Designing a minibinder against a Planctomycetaceae octanoyltransferase

Target sequence: MMSSRRAPSLEFANRSLEVHLLGLVDFTSALALQERLAFDLGDETSPAGVLLIAEHPPGITLGRDASSQHVLADAETLARREIPVNWVGRGGPAICHAPGQLAIYPILPLDRLGLGLEEFRRRLESAVVDVCHELRVAAKRRESEPGVWTRYGQVAQFGAAVRSWVTTHGMFLNVTTDPGFLKLVASTPGERATTLQSLRLAPVSMNQVRESVVRHVAAHFGFSNVHTSAGHPLLRRTLRRIPLNA

Starting binder: MSDSDDLAEGSLIPEPDLLSLTLFDPDENTEYEVVVENPTPNQVRQARRLLEEFGRKYPRAYRRIMRAYRRR

Modelled complex:
């Protein structure tokens, strides 16, 4: 909200954010959706953006700053648990995805928003810090180490990509994530990872956190019109046939 | 309250020789499909149980499925 009696600027009045709550989706389908949306935004002149919020099945992705040494679990354990490991076209570290971790994917045209990549990171991390504070979890940014940090470890990892000034990927916030998944990678060597749930005695609601993420991301990037829907028509559905016993 | 109930969907096709049930769970982005030719009573009971479980999670979607089914 504006802090004065001045009307919102035309820039804020024209900024729309379409939010899609994707639920639990495979990483590859979510990535394909992101790339398609980013391509479409590259052809536009509007500063409108898209925000995808998802969770993923267990899996490890390796960004540009990662090496295979950052995968701490051995290959037999990963194969037995059906946890794939894939190199992906984003910056940042090795990240273990799992249910209970929110994938926060702002698909934003940085040039039309007047933002560089450093400022994009600062705003996205600050939004997640505000989410943590809303849950009464002390958290902060670090100048030289991406992510969101608590006294007990990193609660969110940052890793993004930019193509034709449009961002993909973003942040991964550990909410109710099983801590056993956090031990499978060293996202920041020498540092621990943690979850919001580990820092709260009362149960943490995934829905409350999703709603908080939407509000704080919209506020930090200056989006005045926010439209939220479940799913996305371009997201390929997972098909599963259920056999029945005679 | 979840907006997912508006996106959850499904269909039940009650043919004498074909049991076809589809249920879309938007929270998982997954479409579950049951197709059984010449279903046994046990298979019909299993399908009904799946539909009822879906309906507990998505009561508005369940009502839409059952309304469509009963209009036949």

All structures and outcomes here are computed by a prediction model, not measured, and real binding may differ.

1. How would you describe the predicted impact of L50->I on binding? Negligible, most likely. Leucine in the binder's second helix rests against target I242, and isoleucine does the same. The two are hydrophobic and equal in size, so the shifted branch seems to matter little here. The starting binder remains the working design.

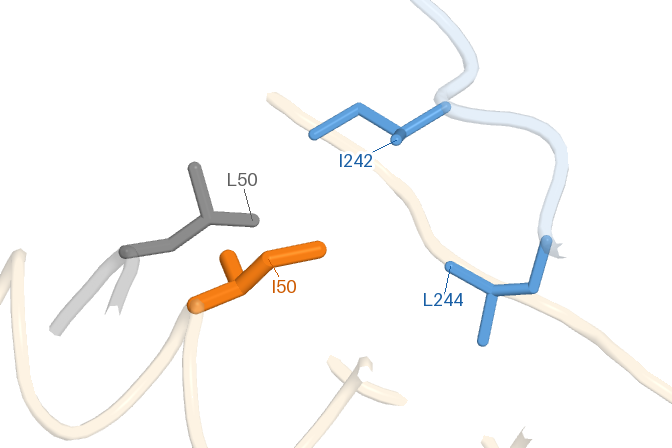
L50->I near target I242 and L244, with the old side chain in gray, the new one in orange and target residues in blue. Each close-up shows one of several predicted models, with close polar atoms joined by dashes; the text goes by what most predictions agree on, which may be fewer bonds.

2. Is the mutant with Y32->G and A47->I predicted to bind more strongly? No, it appears to bind more weakly and is set aside. Y32, in the binder's third strand, lies against target R240 and I242, while A47, in its second helix, only grazes target L244. The model cannot place this mutant with confidence. Glycine gives up the ring and favors strands poorly, and isoleucine adds bulk, so either could be responsible.

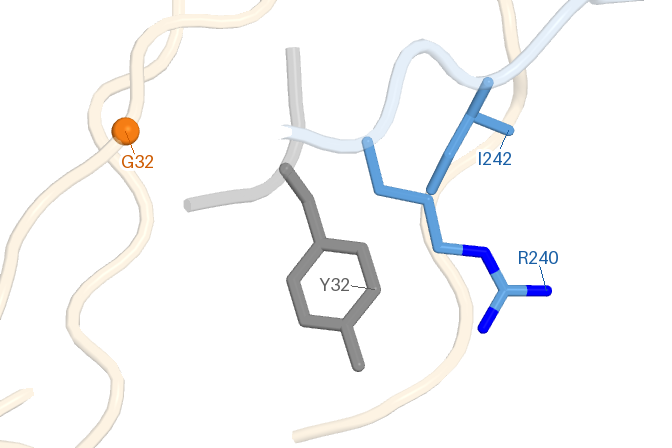
Y32->G near target R240 and I242, with the mutant superimposed on the earlier pose.

3. A colleague thinks A47->G binds more poorly than the working design. Does the prediction agree? No, binding looks comparable. Glycine, like alanine, makes only a glancing contact with target L244, so the methyl group probably contributes little. The working design keeps A47.

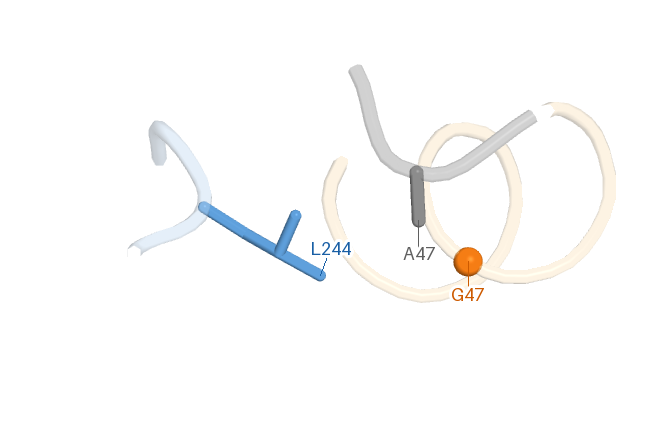
A47->G beside target L244.

4. Is the Y32->P mutant expected to be worse at binding than the working design? Yes, it is worse, and no reliable bound structure emerges. Proline removes the ring that covers target R240 and I242. It also lacks a backbone NH and fits strands badly, which may disturb the hydrogen bonds that binder E31 and E33 make to the target's backbone. Y32 stays.

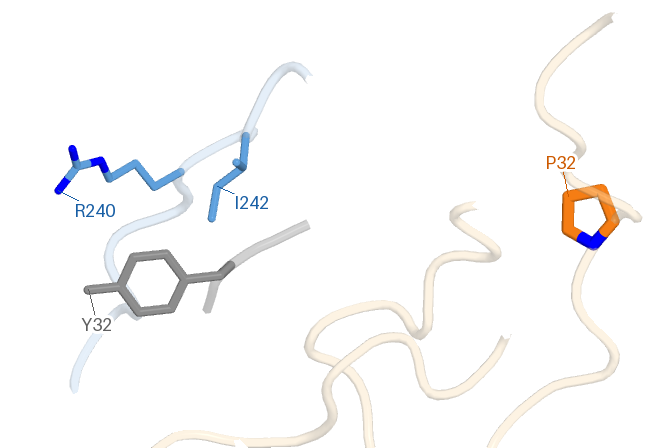
Y32->P near target R240 and I242, with the mutant superimposed on the earlier pose.

5. Can I order N29->E without expecting to lose binding? No, predicted binding drops. N29, in the binder's third strand, nestles against target V25 and L235, hydrogen bonds to the backbone of target R236, and pairs its own backbone with target T238. The mutant's placement is uncertain, but glutamate is longer, is charged and cannot donate a side-chain hydrogen bond, so it plausibly suits this niche poorly. N29 is retained.

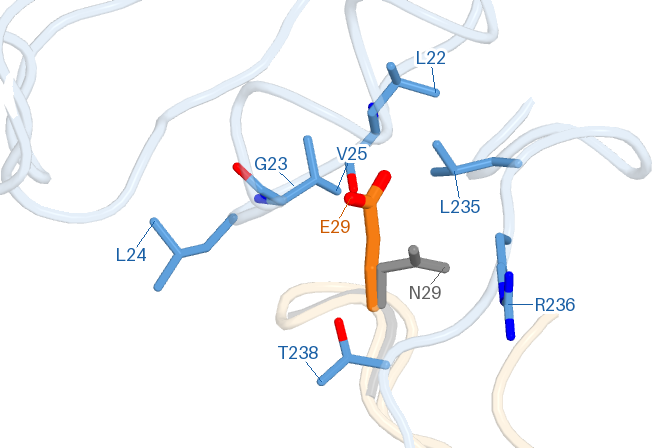
N29->E among target V25, L235, R236 and T238, with the mutant superimposed on the earlier pose.

6. What impact are F24->Y and E33->Q together predicted to have on binding? Very little, most likely. In the binder's second strand, tyrosine lies against target R237 just as phenylalanine does. In the third, glutamine keeps the hydrogen bonds to target R240 and I242, which run from backbone to backbone and need no charged side chain. Neither replacement is carried forward.

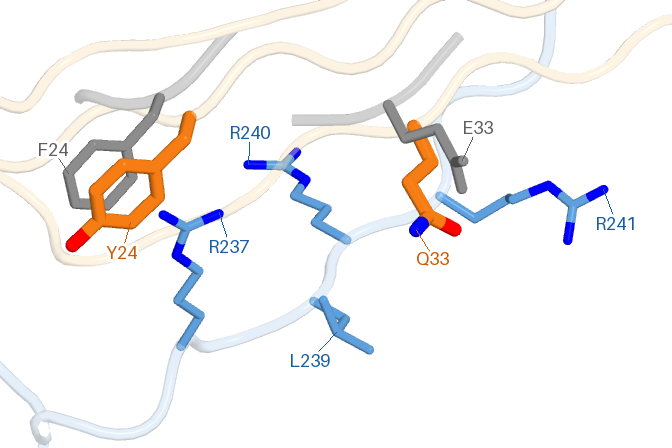
E33->Q and F24->Y near target R237, L239, R240 and R241.

7. Is the mutant with L7->S and E31->A predicted to bind more strongly? No, it appears weaker and is dropped. L7, in the binder's first helix, touches target A230. Binder E31 forms a salt bridge with target R237, leans on L239 and pairs its backbone with T238 and R240. The mutant has no dependable pose. Losing either the hydrophobic contact or the charge pair could explain the result.

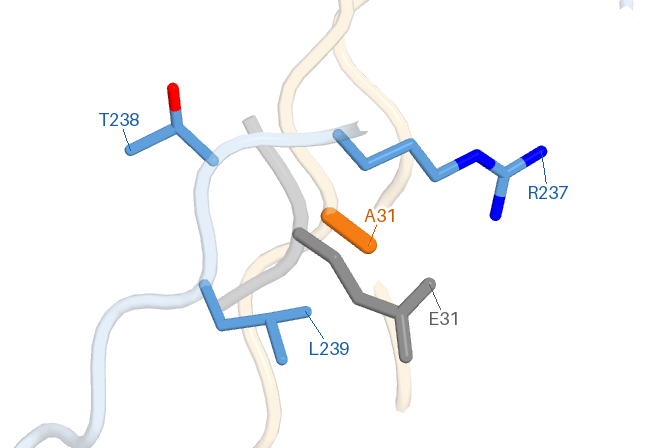
E31->A near target R237, T238 and L239, with the mutant superimposed on the earlier pose.

8. My colleague expects D3->Y to bind more poorly than the working design. Is that what the model predicts? No, it predicts stronger binding. Aspartate in the binder's first helix merely brushes target A230, whereas tyrosine settles against target L21, R210, E211, V214 and T228. Its ring can cover both hydrophobic side chains and the nonpolar stems of charged ones, which likely explains the gain.

Elsewhere, binder S4 gains a hydrogen bond to target N207, binder D27 a salt bridge with target R210, and binder T30 a contact with target R240, while binder N29 loses touch with target L235. This mutant becomes the working design.

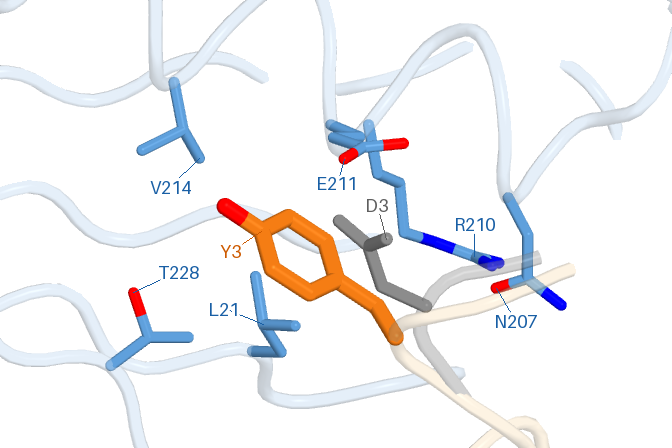
D3->Y among target L21, N207, R210, E211, V214 and T228, with the old binder superimposed on the new pose.

9. Is the mutant with E28->M and R71->A expected to be worse at binding than the working design? No, it is far better. Glutamate in the binder loop before the third strand hardly reaches target L24, but methionine lies against it, a flexible nonpolar chain meeting a leucine. Position 71, in the binder's third helix, has no lasting target contact before or after. The methionine offers the more visible explanation, though neither replacement is tested alone. Both join the working design.

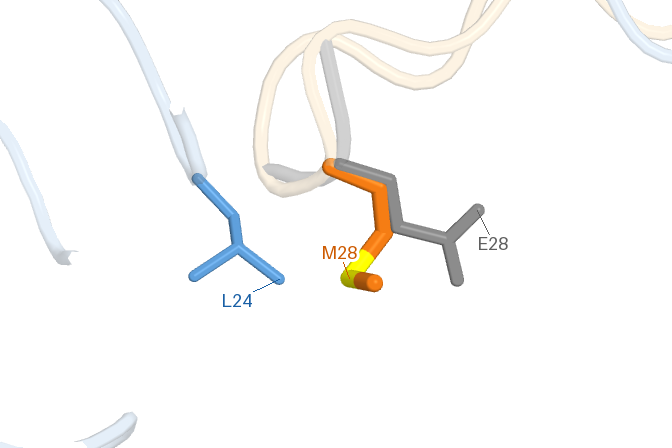
E28->M beside target L24.

10. Can I order Y3->H with F24->Y and expect to keep binding? No, predicted binding falls sharply. Histidine touches and hydrogen bonds to target E211 but gives up the tyrosine's contacts with target L21, R210, V214 and T228. Binder Y24 still rests on target R237. Since F24->Y is tolerated in mutant 6, the smaller, more polar histidine is the likelier cause, though it is not isolated. The working design is unchanged.

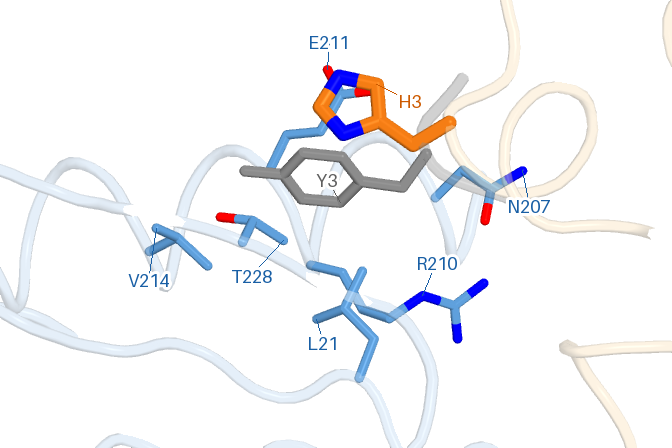
Y3->H among target L21, N207, R210, E211, V214 and T228.

11. How would you describe the predicted impact of A47->F on binding? Strongly negative, most likely. Alanine only skims target L244, but the model finds no convincing pose with phenylalanine in its place. Given that glycine is tolerated, there is probably too little room for a ring, which could crowd the target or the binder's own fold. A47 stays.

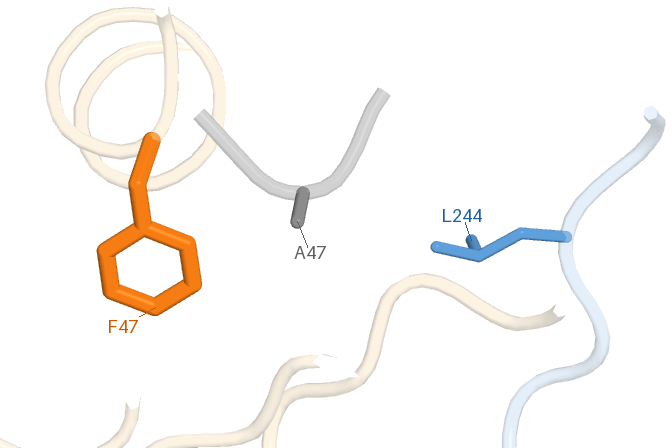
A47->F beside target L244, with the mutant superimposed on the earlier pose.

12. Is the mutant with N29->H and V34->A predicted to bind more strongly? No, it appears much weaker, cannot be positioned reliably and is discarded. Histidine may be too bulky to copy the asparagine's fit against target V25 and its hydrogen bond to the backbone of R236. Alanine shortens a side chain in the binder's third strand that touches target I242 and L244. Either change, or both, could account for the loss.

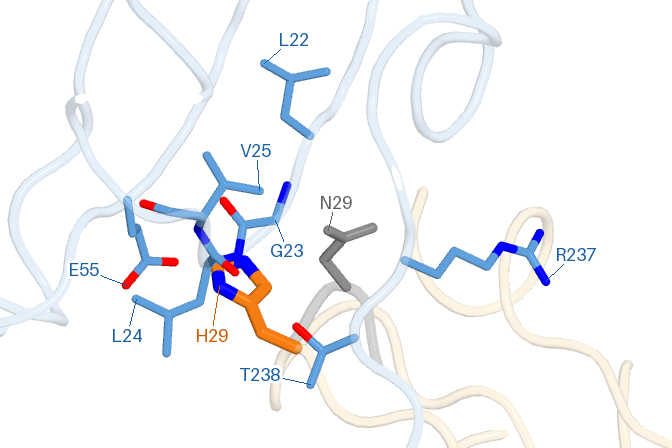
N29->H near target L24, V25, R237 and T238, with the mutant superimposed on the earlier pose.

13. A colleague suspects that P14->L with L50->I binds more poorly than the working design. Does the prediction bear that out? No, it points to stronger binding, although the contacts do not explain why. Position 14, in the binder's first strand, has no persistent target contact either way, and binder position 50 keeps touching target I242. L50->I alone is neutral in the starting binder, so removing the proline may help the fold, but this is untested. Both replacements enter the working design.

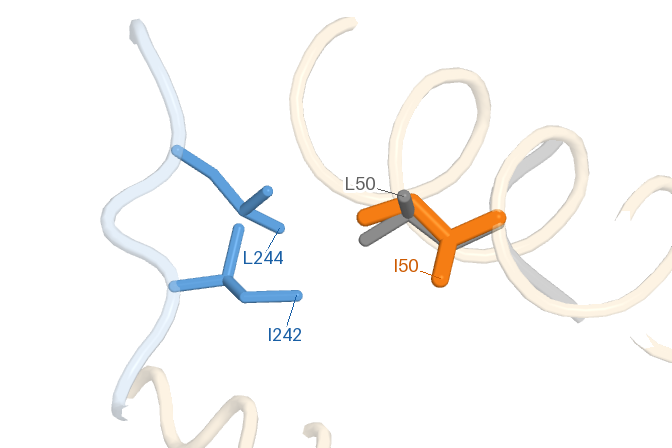
L50->I near target I242 and L244.

14. Is the mutant with F24->Y and A47->F expected to be worse at binding than the working design? Yes, far worse. The model gives no trustworthy pose, so it is unclear whether binder position 24 still meets target R237. A47->F alone causes a large predicted drop in mutant 11, so crowding near target L244, or within the binder, is again the probable cause. Neither replacement is kept.

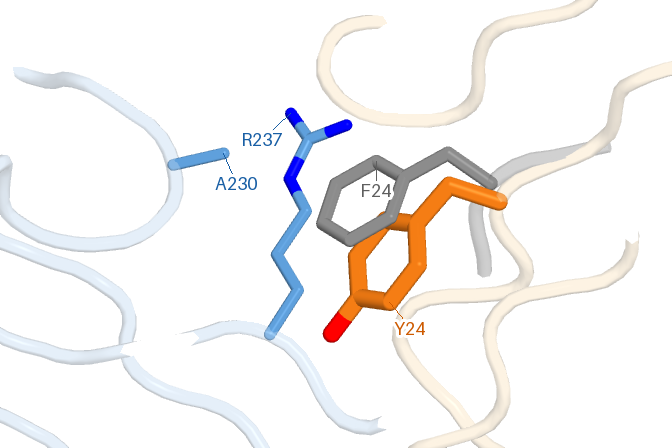
F24->Y near target A230 and R237, with the mutant superimposed on the earlier pose.

15. Can I order S20->R without expecting to lose binding? Yes, predicted binding holds steady. Neither serine nor arginine at this spot in the binder's second strand keeps in contact with the target, so the extra length and charge seem to have little to act on. The working design keeps S20.

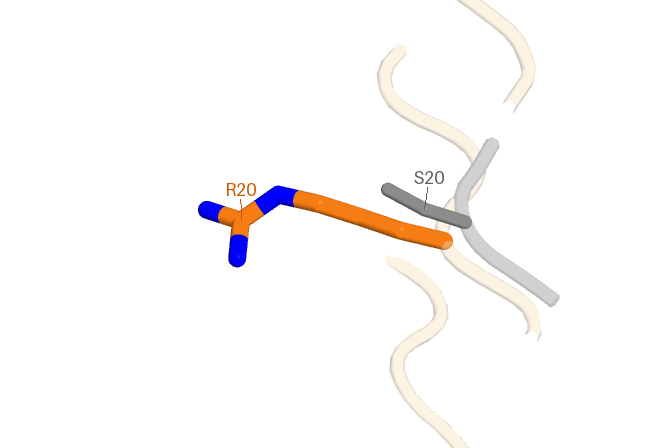
S20->R, with no target residue close enough to be drawn.

16. What impact is F24->L predicted to have on binding? Negative, most likely. Leucine still touches target R237, and binder N29 now does too, but binder E9 and E31 lose their salt bridges to that arginine. A flat aromatic ring, whether phenylalanine or tyrosine, may hold R237 where the glutamates can reach it. F24 stays.

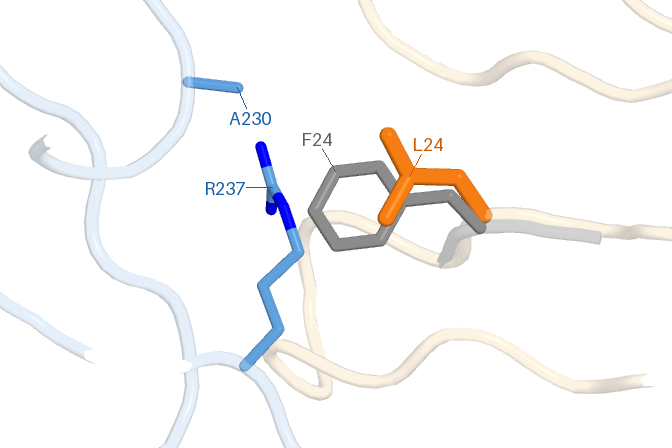
F24->L near target A230 and R237.

The best design overall is mutant 13, which carries D3->Y, P14->L, E28->M, L50->I and R71->A. It has a confidently modelled interface and is predicted to bind far better than the starting binder.

Final binder: MSYSDDLAEGSLILEPDLLSLTLFDPDMNTEYEVVVENPTPNQVRQARRILEEFGRKYPRAYRRIMRAYRAR

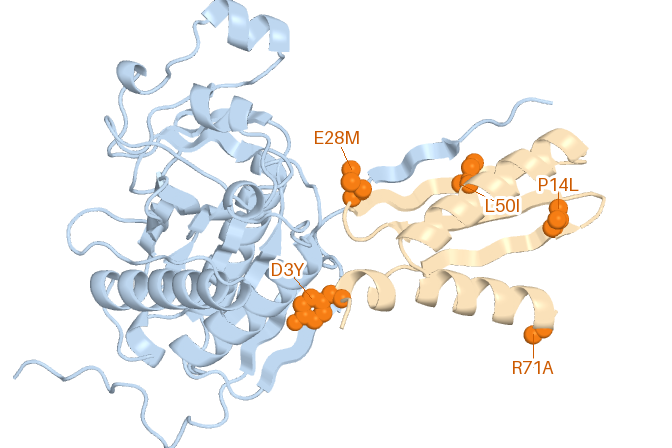
The final complex, with the target in pale blue, the binder in pale orange and side chains that differ from the start as orange spheres.

The predictions favor a binder whose third strand pairs with the target's backbone at T238, R240 and I242. Along it, they favor asparagine at binder position 29 and tyrosine at 32. Target R237 appears to want an aromatic ring at binder position 24, supported by glutamates at 9 and 31. Binder V34, V36 and I50 provide hydrophobic cover for target I242 and L244, while binder N42, Q43 and Q46 hydrogen bond to the target's backbone from L244 to A246.

Beyond that strand, the predictions favor tyrosine at binder position 3, covering the patch around target L21 and V214, and probably methionine at 28, against target L24. They argue against proline at binder position 32, glutamate at 29, leucine at 24 and a bulky ring at 47. Histidine at 3 or 29, glycine at 32 and shortened side chains at 7, 31 or 34 are also suspect, though each is seen only alongside another replacement.